Client: My target is a Weeksellaceae protein with a peptidase S24/S26A/S26B/S26C domain. The site combines aromatic-rich strands with neighbouring loops, one of them acidic.

Target: MIKDKETVFFAKVSGDSLSGIGIFDGNLLVIQKGMLPVENDIIVVFLNDEYYVKKYKPSYKRNSSELKEIRLKSENPAYNDLYADENSEFFYWGLVTSNINIFR

Starting nanobody: QVQLQESGGGLVQAGGSLRLSCAASGSLSSNFHTGWYRQAPGKQREFVAISNIIWANYAGSVKGRFTISRDNAKNTVYLQMNSLEPEDTAVYYCNVVDGLTRYWGQGTQVTVSA

The predicted pose of the binder on its target:
Amino acid sequence: MIKDKETVFFAKVSGDSLSGIGIFDGNLLVIQKGMLPVENDIIVVFLNDEYYVKKYKPSYKRNSSELKEIRLKSENPAYNDLYADENSEFFYWGLVTSNINIFR
Amino acid sequence: QVQLQESGGGLVQAGGSLRLSCAASGSLSSNFHTGWYRQAPGKQREFVAISNIIWANYAGSVKGRFTISRDNAKNTVYLQMNSLEPEDTAVYYCNVVDGLTRYWGQGTQVTVSA
């Protein structure tokens, strides 16, 4: 559900990279900015001059809460996972909180 | 419309420090993303530092020497540059992403002399 209109955005899905979790071409994503993601959240990220919607799989440095690497997992086996580390051109754009299927 | 104004550039000797500032004006959402890029003569623009709520990322060439920070009350982003080298000479650009729109500053020249 929408938590804060000032930080909530809508984006139309193009393609099928997330079809494995019921997100299809033409669906409308509801995206919340300003919320820290937790493992398995669906997130919008910028990586190497491109935007992606991927599942968030963080890993941490030994005995630390400091991030070591982020695996950006696809929910469609036809697509490869992506990886970001501390030297990547990366930023976390927002959290996908809802998907709107428009049938008619 | 968002406008970005960089400041703090200049001439400095190798080993020195500079702090760049980027003041944003206009209407921004509550959670914009920001970074610094640079372009040396004859080279492509390259990323230097990106700050977001989960991670600060740095190009390998500046890691440990540069620090990005922000003051949300002032809508201002900073780049602290320490142990400067001649290879750091470039025009430095502030970048802000708000929603799907990327905004760029006009750039500020940093020149590091041997």
């Amino acid at each position: 559900m929408i938590k804060d209109k000032e930080t909530v955005f809508f984006a139309k899905v193009s393609g099928d990279s997330l079809s494995g979790i019921g997100i299809f071409d033409g669906n409308l994503l509801v995206i919340q900015k300003g919320m820290l993601p937790v493992e398995n959240d669906i997130i919008v990220v910028f990586l190497n001059d491109e935007y992606y919607v991927k599942k968030y799989k963080p890993s941490y440095k030994r005995n630390s809460s400091e991030l070591k690497e982020i695996r950006l997992k696809s929910e469609n086996p036809a697509y490869n996972d992506l990886y970001a580390d501390e030297n990547s051109e990366f930023f976390y754009w927002g959290l996908v909180t809802s998907n709107i299927n428009i049938f008619r | 419309q968002v406008q970005l104004q960089e400041s703090g550039g200049g001439l400095v000797q190798a080993g020195g420090s500079l702090r760049l500032s980027c003041a944003a004006s206009g209407s921004l959402s509550s959670n914009f993303h920001t970074g610094w890029y640079r372009q040396a003569p004859g080279k492509q623009r390259e990323f230097v530092a990106i700050s977001n709520i989960i991670w600060a990322n740095y190009a390998g060439s500046v890691k440990g020497r540069f620090t990005i920070s922000r003051d949300n009350a002032k809508n201002t982003v900073y780049l602290q540059m320490n142990s400067l080298e001649p290879e750091d000479t470039a025009v430095y650009y502030c970048n802000v992403v708000d929603g799907l729109t990327r905004y760029w500053g006009q750039g500020t020249q940093v020149t590091v002399s041997a």

Consultant: All structures and binding changes here are computed, not measured. Numbering is sequential along each chain, and residues are the nanobody's unless I call them the target's.

Client: Does the N52M, I54T mutant enhance binding?

Consultant: No, predicted binding falls sharply. In the starting CDR2, N52 rests on target F91, and I54 on target P37, F90 and Y92. The mutant has no reliable pose, and neither substitution can be blamed alone.

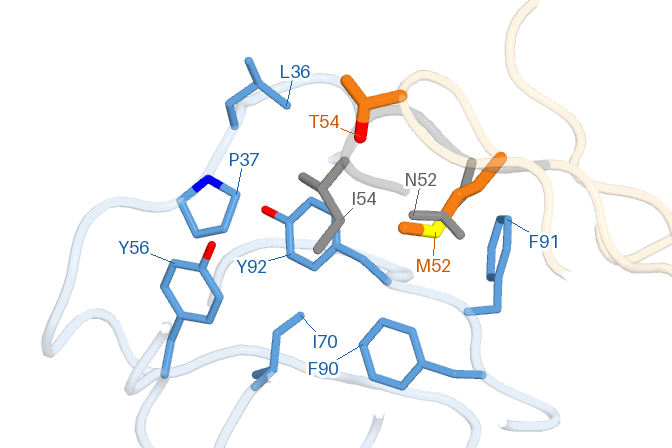
N52M and I54T near target P37, F90, F91 and Y92, with old side chains gray, new ones orange and target residues blue. The close-ups each come from a single predicted structure, whose polar contacts are dashed; a bond that most other predictions lack is treated as absent in the text.

Client: What do I50Y and Y58F do to the strength of the complex?

Consultant: They greatly weaken it in the model. I50 lies against target E89 and F91, while Y58 hydrogen-bonds through its backbone to target E86 and N87. Tyrosine may crowd position 50, but the mutant's placement is too uncertain to tell.

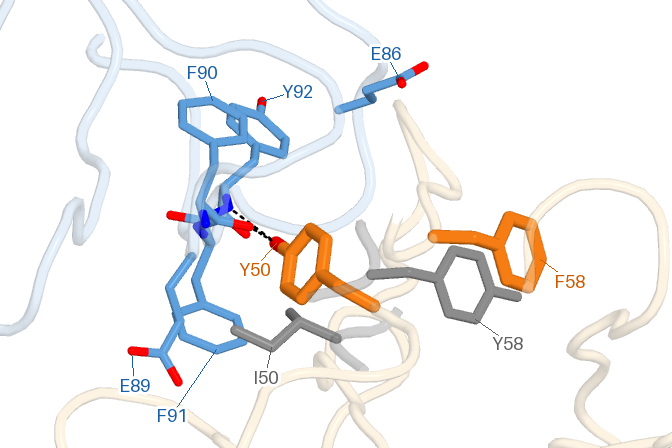
I50Y and Y58F near target E86, E89 and F91.

Client: Any binding penalty from N31D with H33V?

Consultant: None; it's a predicted bonus, making this the running best. In CDR1, position 31 trades target K33 for contact with target G34, including a hydrogen bond to its backbone. V33 keeps histidine's contact with target F91 but leaves target W93. Elsewhere, L100 gains target F9, and R102 loses its salt bridge to target D49. Either substitution could be responsible.

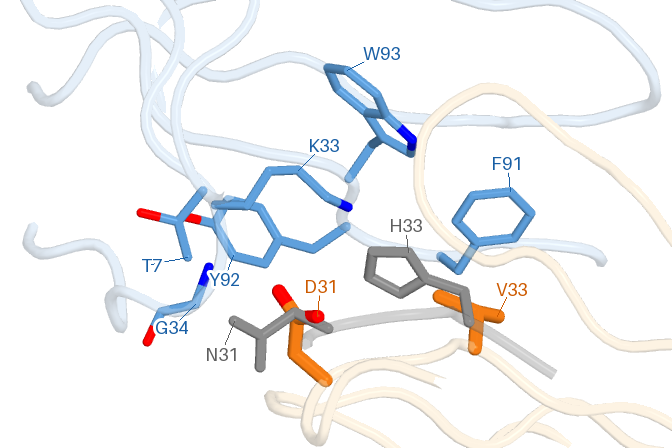
N31D and H33V near target K33, G34, F91 and W93.

Client: Does W55L improve binding?

Consultant: No, it is expected to reduce binding severely. W55 spans target L67 through I70, A84 through E86, and F90. Leucine probably cannot fill that broad space, and no dependable pose emerges.

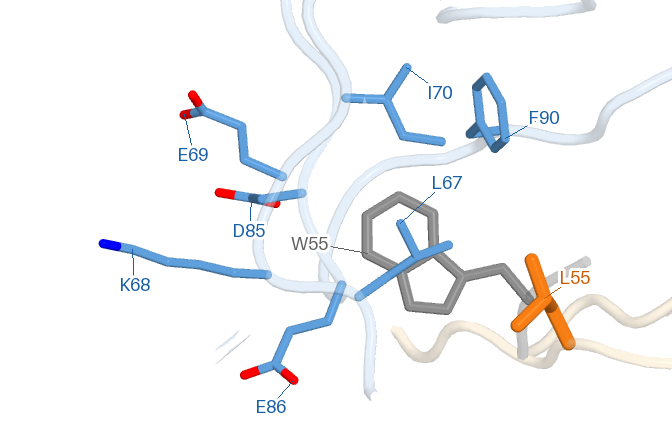
W55L, overlaid on the earlier pose, near target L67, I70 and F90.

Client: What does Y58H do to the complex?

Consultant: It strengthens the modelled complex and joins the running best. Histidine keeps the same backbone hydrogen bonds to target E86 and N87, so the contacts don't explain the gain.

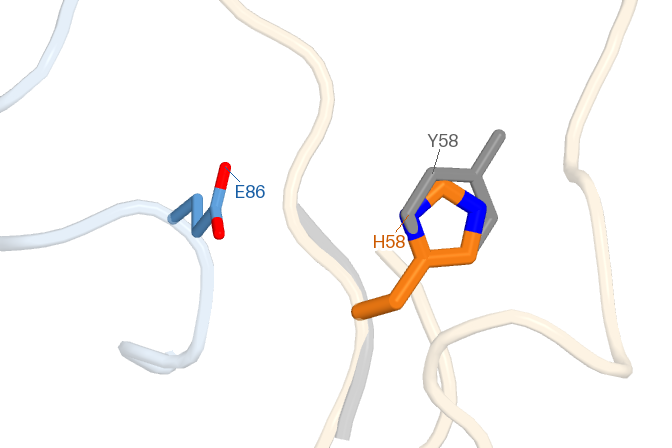
Y58H beside target E86.

Client: Any penalty from I50R with L100M?

Consultant: Yes, a large predicted one. I50 sits against target E89, F90 and F91, and CDR3's L100 against target F9 and W93. The mutant cannot be placed reliably. Arginine may be too long or polar there, despite the nearby glutamate, though this pair doesn't isolate it.

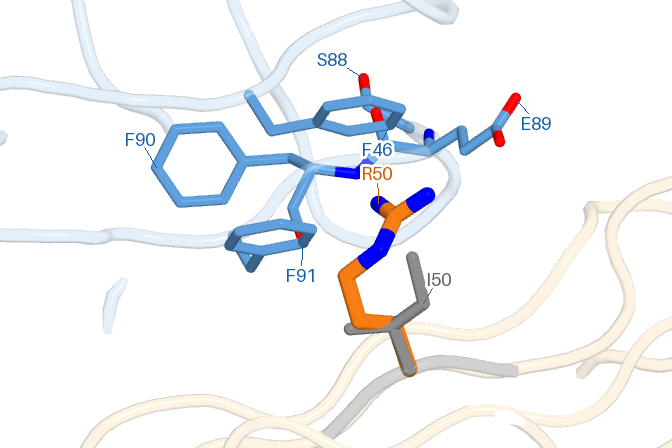
I50R, overlaid on the earlier pose, near target E89, F90 and F91.

Client: Does N52R enhance binding?

Consultant: No, computed binding drops steeply. Asparagine fits against target F91, whereas arginine yields no trustworthy pose. Together with the earlier methionine mutant, this suggests little room for long side chains.

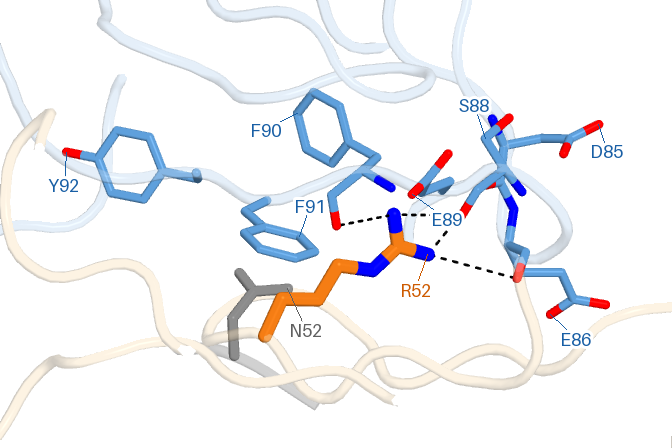
N52R near target E89, F90 and F91.

Client: How do D31G and G99W affect the complex's strength?

Consultant: They are predicted to weaken it greatly. In the running best, D31 bonds to target G34 and forms a salt bridge with target K33; glycine only grazes that lysine. W99 keeps the backbone hydrogen bond to target W93 and reaches target F9, while I50 loses target F90. The cost could lie in glycine's flexibility and lost contacts, or in tryptophan's bulk.

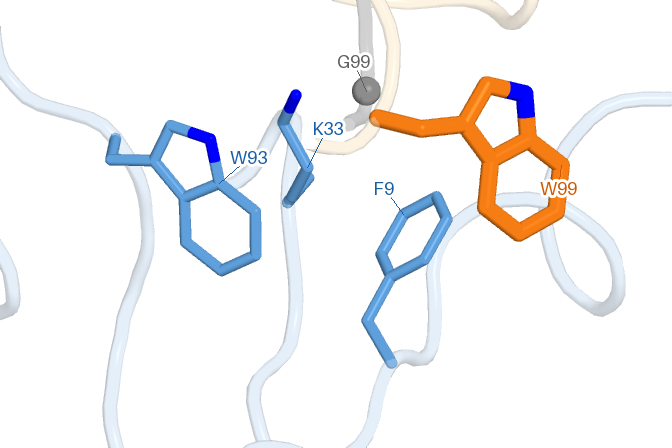
G99W near target F9, K33 and W93.

Client: Any binding penalty from N52G with N57T?

Consultant: None; predicted binding improves, and both enter the running best. G52 gives up target F91. T57 still touches target E86, but hydrogen-bonds to the target backbone at S88 instead of D85. Glycine may ease crowding, or threonine may suit the acidic loop better; their effects aren't separated.

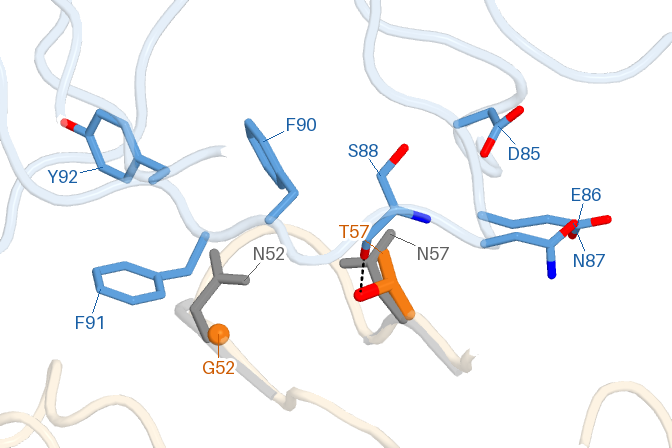
N52G and N57T near target D85, E86, S88 and F91.

Client: Does the W55F, T57N mutant bind better?

Consultant: No, far worse in the prediction. F55 retains target L67, I70, D85 and F90 but loses target K68, E69, A84 and E86. N57 bonds to the target backbone at F90 instead of S88, and I50 and I54 both lose target F90. The smaller ring plausibly underfills the site, although T57N may contribute.

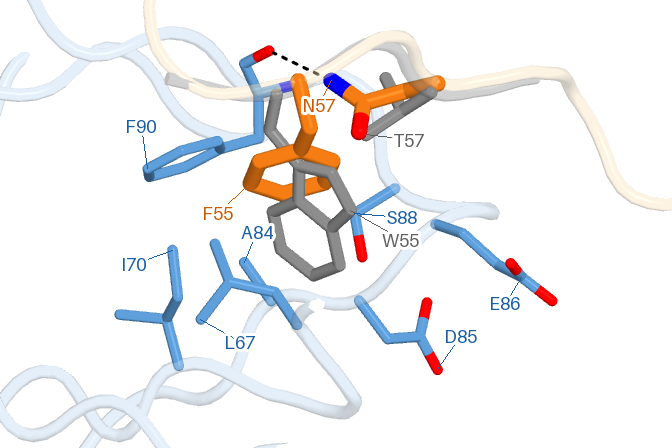
W55F and T57N near target L67, I70, E86 and F90.

Client: What does I53V do to binding strength?

Consultant: Nothing notable is predicted, so I53 stays. Valine keeps target Y92 and lets go of target L36, suggesting that contact matters little.

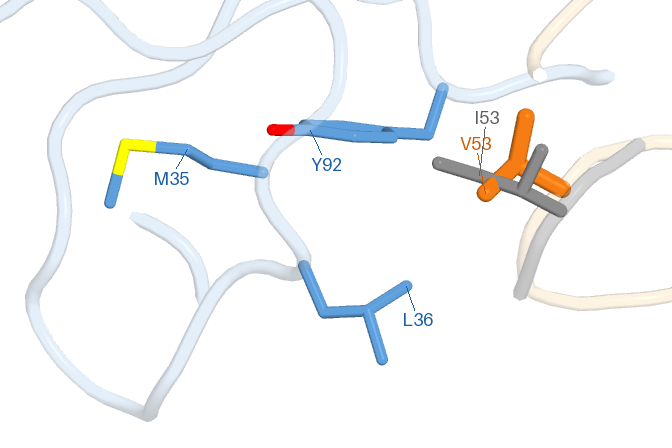
I53V near target M35, L36 and Y92.

Client: Any penalty from I54T alone?

Consultant: Yes, a heavy computed penalty. I54 nestles among target P37, Y56, F90 and Y92, and threonine leaves no convincing pose. A smaller, polar side chain probably suits this hydrophobic patch poorly, which could also account for the first mutant's result.

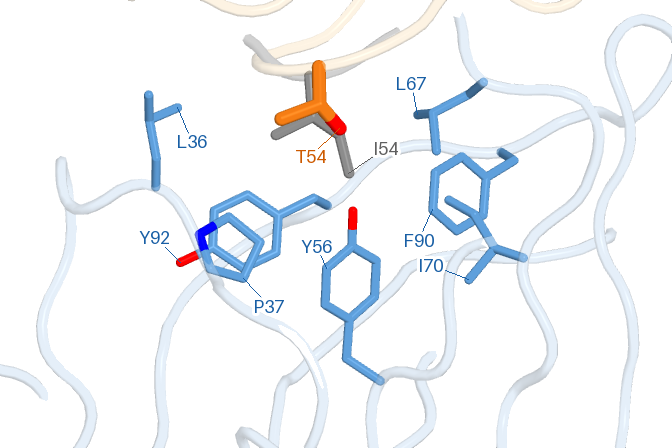
I54T, overlaid on the earlier pose, near target P37, Y56, F90 and Y92.

Client: Do F32N and L100M enhance binding?

Consultant: No, predicted binding is essentially unaltered, and neither is kept. Position 32 makes no lasting target contact either way, and methionine covers target F9 and W93 as leucine does. I50 loses target F90 and I53 loses target L36, without evident cost. This points to I50R as the likelier problem in its earlier pairing with L100M.

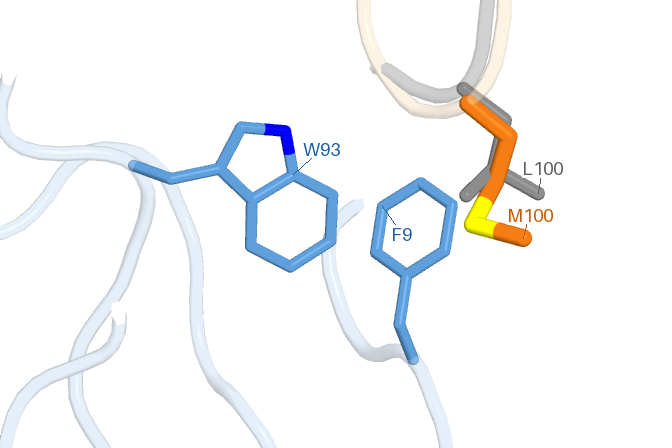
L100M near target F9 and W93.

Client: What do V33H and I50E do to the complex?

Consultant: They substantially weaken it in the model. Position 33 touches target F91 either way, and I53 gains target G34. But E50 replaces isoleucine's packing with a negative charge near target E89. Repulsion is a likely cause, though restoring histidine may also cost something.

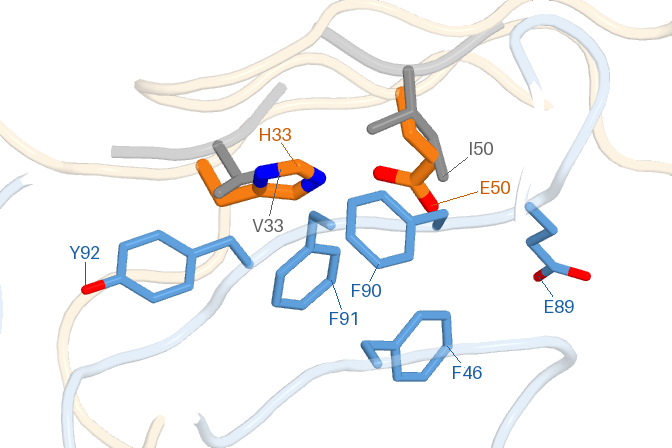
V33H and I50E near target E89, F90 and F91.

Client: Any binding penalty from D31Y with G99S?

Consultant: None predicted, and no bonus either, so the running best stands. Y31 loses the salt bridge and hydrogen bond but lies against target T7 and G34. S99 keeps its backbone bond to target W93 and adds target F9, while I53 loses target L36 and Y92. New packing may offset the losses, so aspartate seems replaceable.

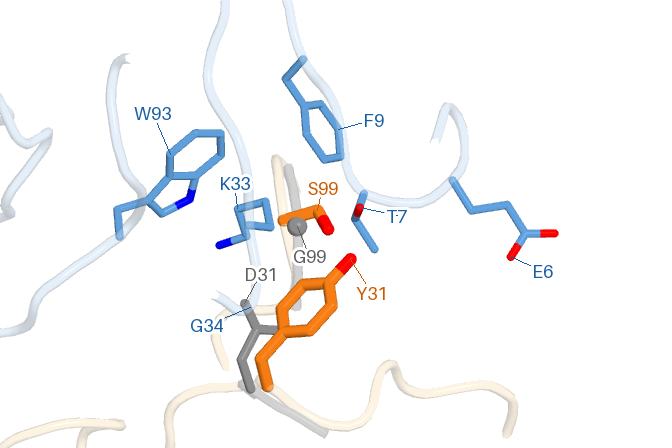
D31Y and G99S near target T7, F9, G34 and W93.

Client: Does the I54V, G99A mutant enhance binding?

Consultant: No, it reduces predicted binding. V54 holds target P37 and Y92 but misses target Y56 and F90. A99 keeps the backbone bond and adds target F9. D31 also stops packing against target G34, and I50 against target F90. Underfilling at 54 would fit the threonine result, but isn't isolated here.

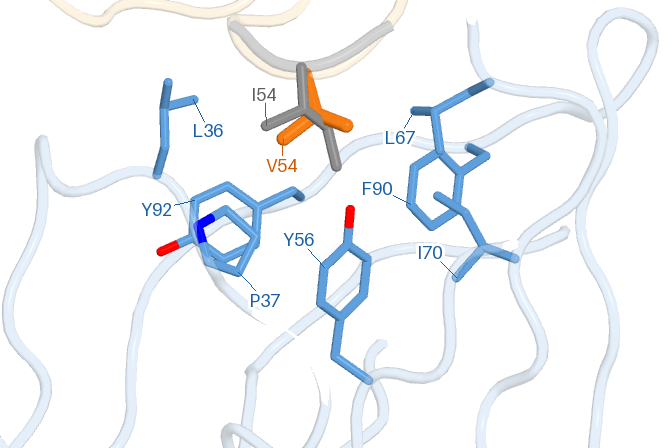
I54V near target P37, Y56, F90 and Y92.

Client: Which design is best overall?

Consultant: The one carrying N31D, H33V, N52G, N57T and Y58H. It is predicted to bind far better than the start, with a confidently modelled interface.

Its sequence: QVQLQESGGGLVQAGGSLRLSCAASGSLSSDFVTGWYRQAPGKQREFVAISGIIWATHAGSVKGRFTISRDNAKNTVYLQMNSLEPEDTAVYYCNVVDGLTRYWGQGTQVTVSA

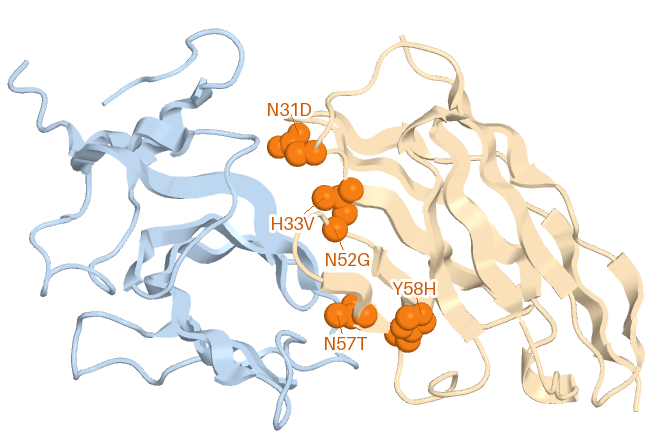
The whole final complex, target pale blue and nanobody pale orange, with substituted side chains as orange spheres.

Client: What does this target want from a binder?

Consultant: The predictions favor a closely fitted hydrophobic CDR2: tryptophan at 55 spanning target L67, I70 and F90, isoleucine at 54 against target P37 and nearby aromatics, and isoleucine at 50 against target E89 through F91. Around these, they favor histidine at 58, glycine at 52 paired with threonine at 57, and aspartate at 31 paired with valine at 33.

Framework Y37, F47 and K63 engage the target's acidic loop, though their importance is untested. CDR3 meets target F9 and W93, apparently accepting glycine or serine at 99 and leucine or methionine at 100. Positions 32 and 53 also seem tolerant. The predictions argue against shrinking 54 or 55, polarity at 54, long side chains at 52 and, from paired substitutions only, charge or bulk at 50.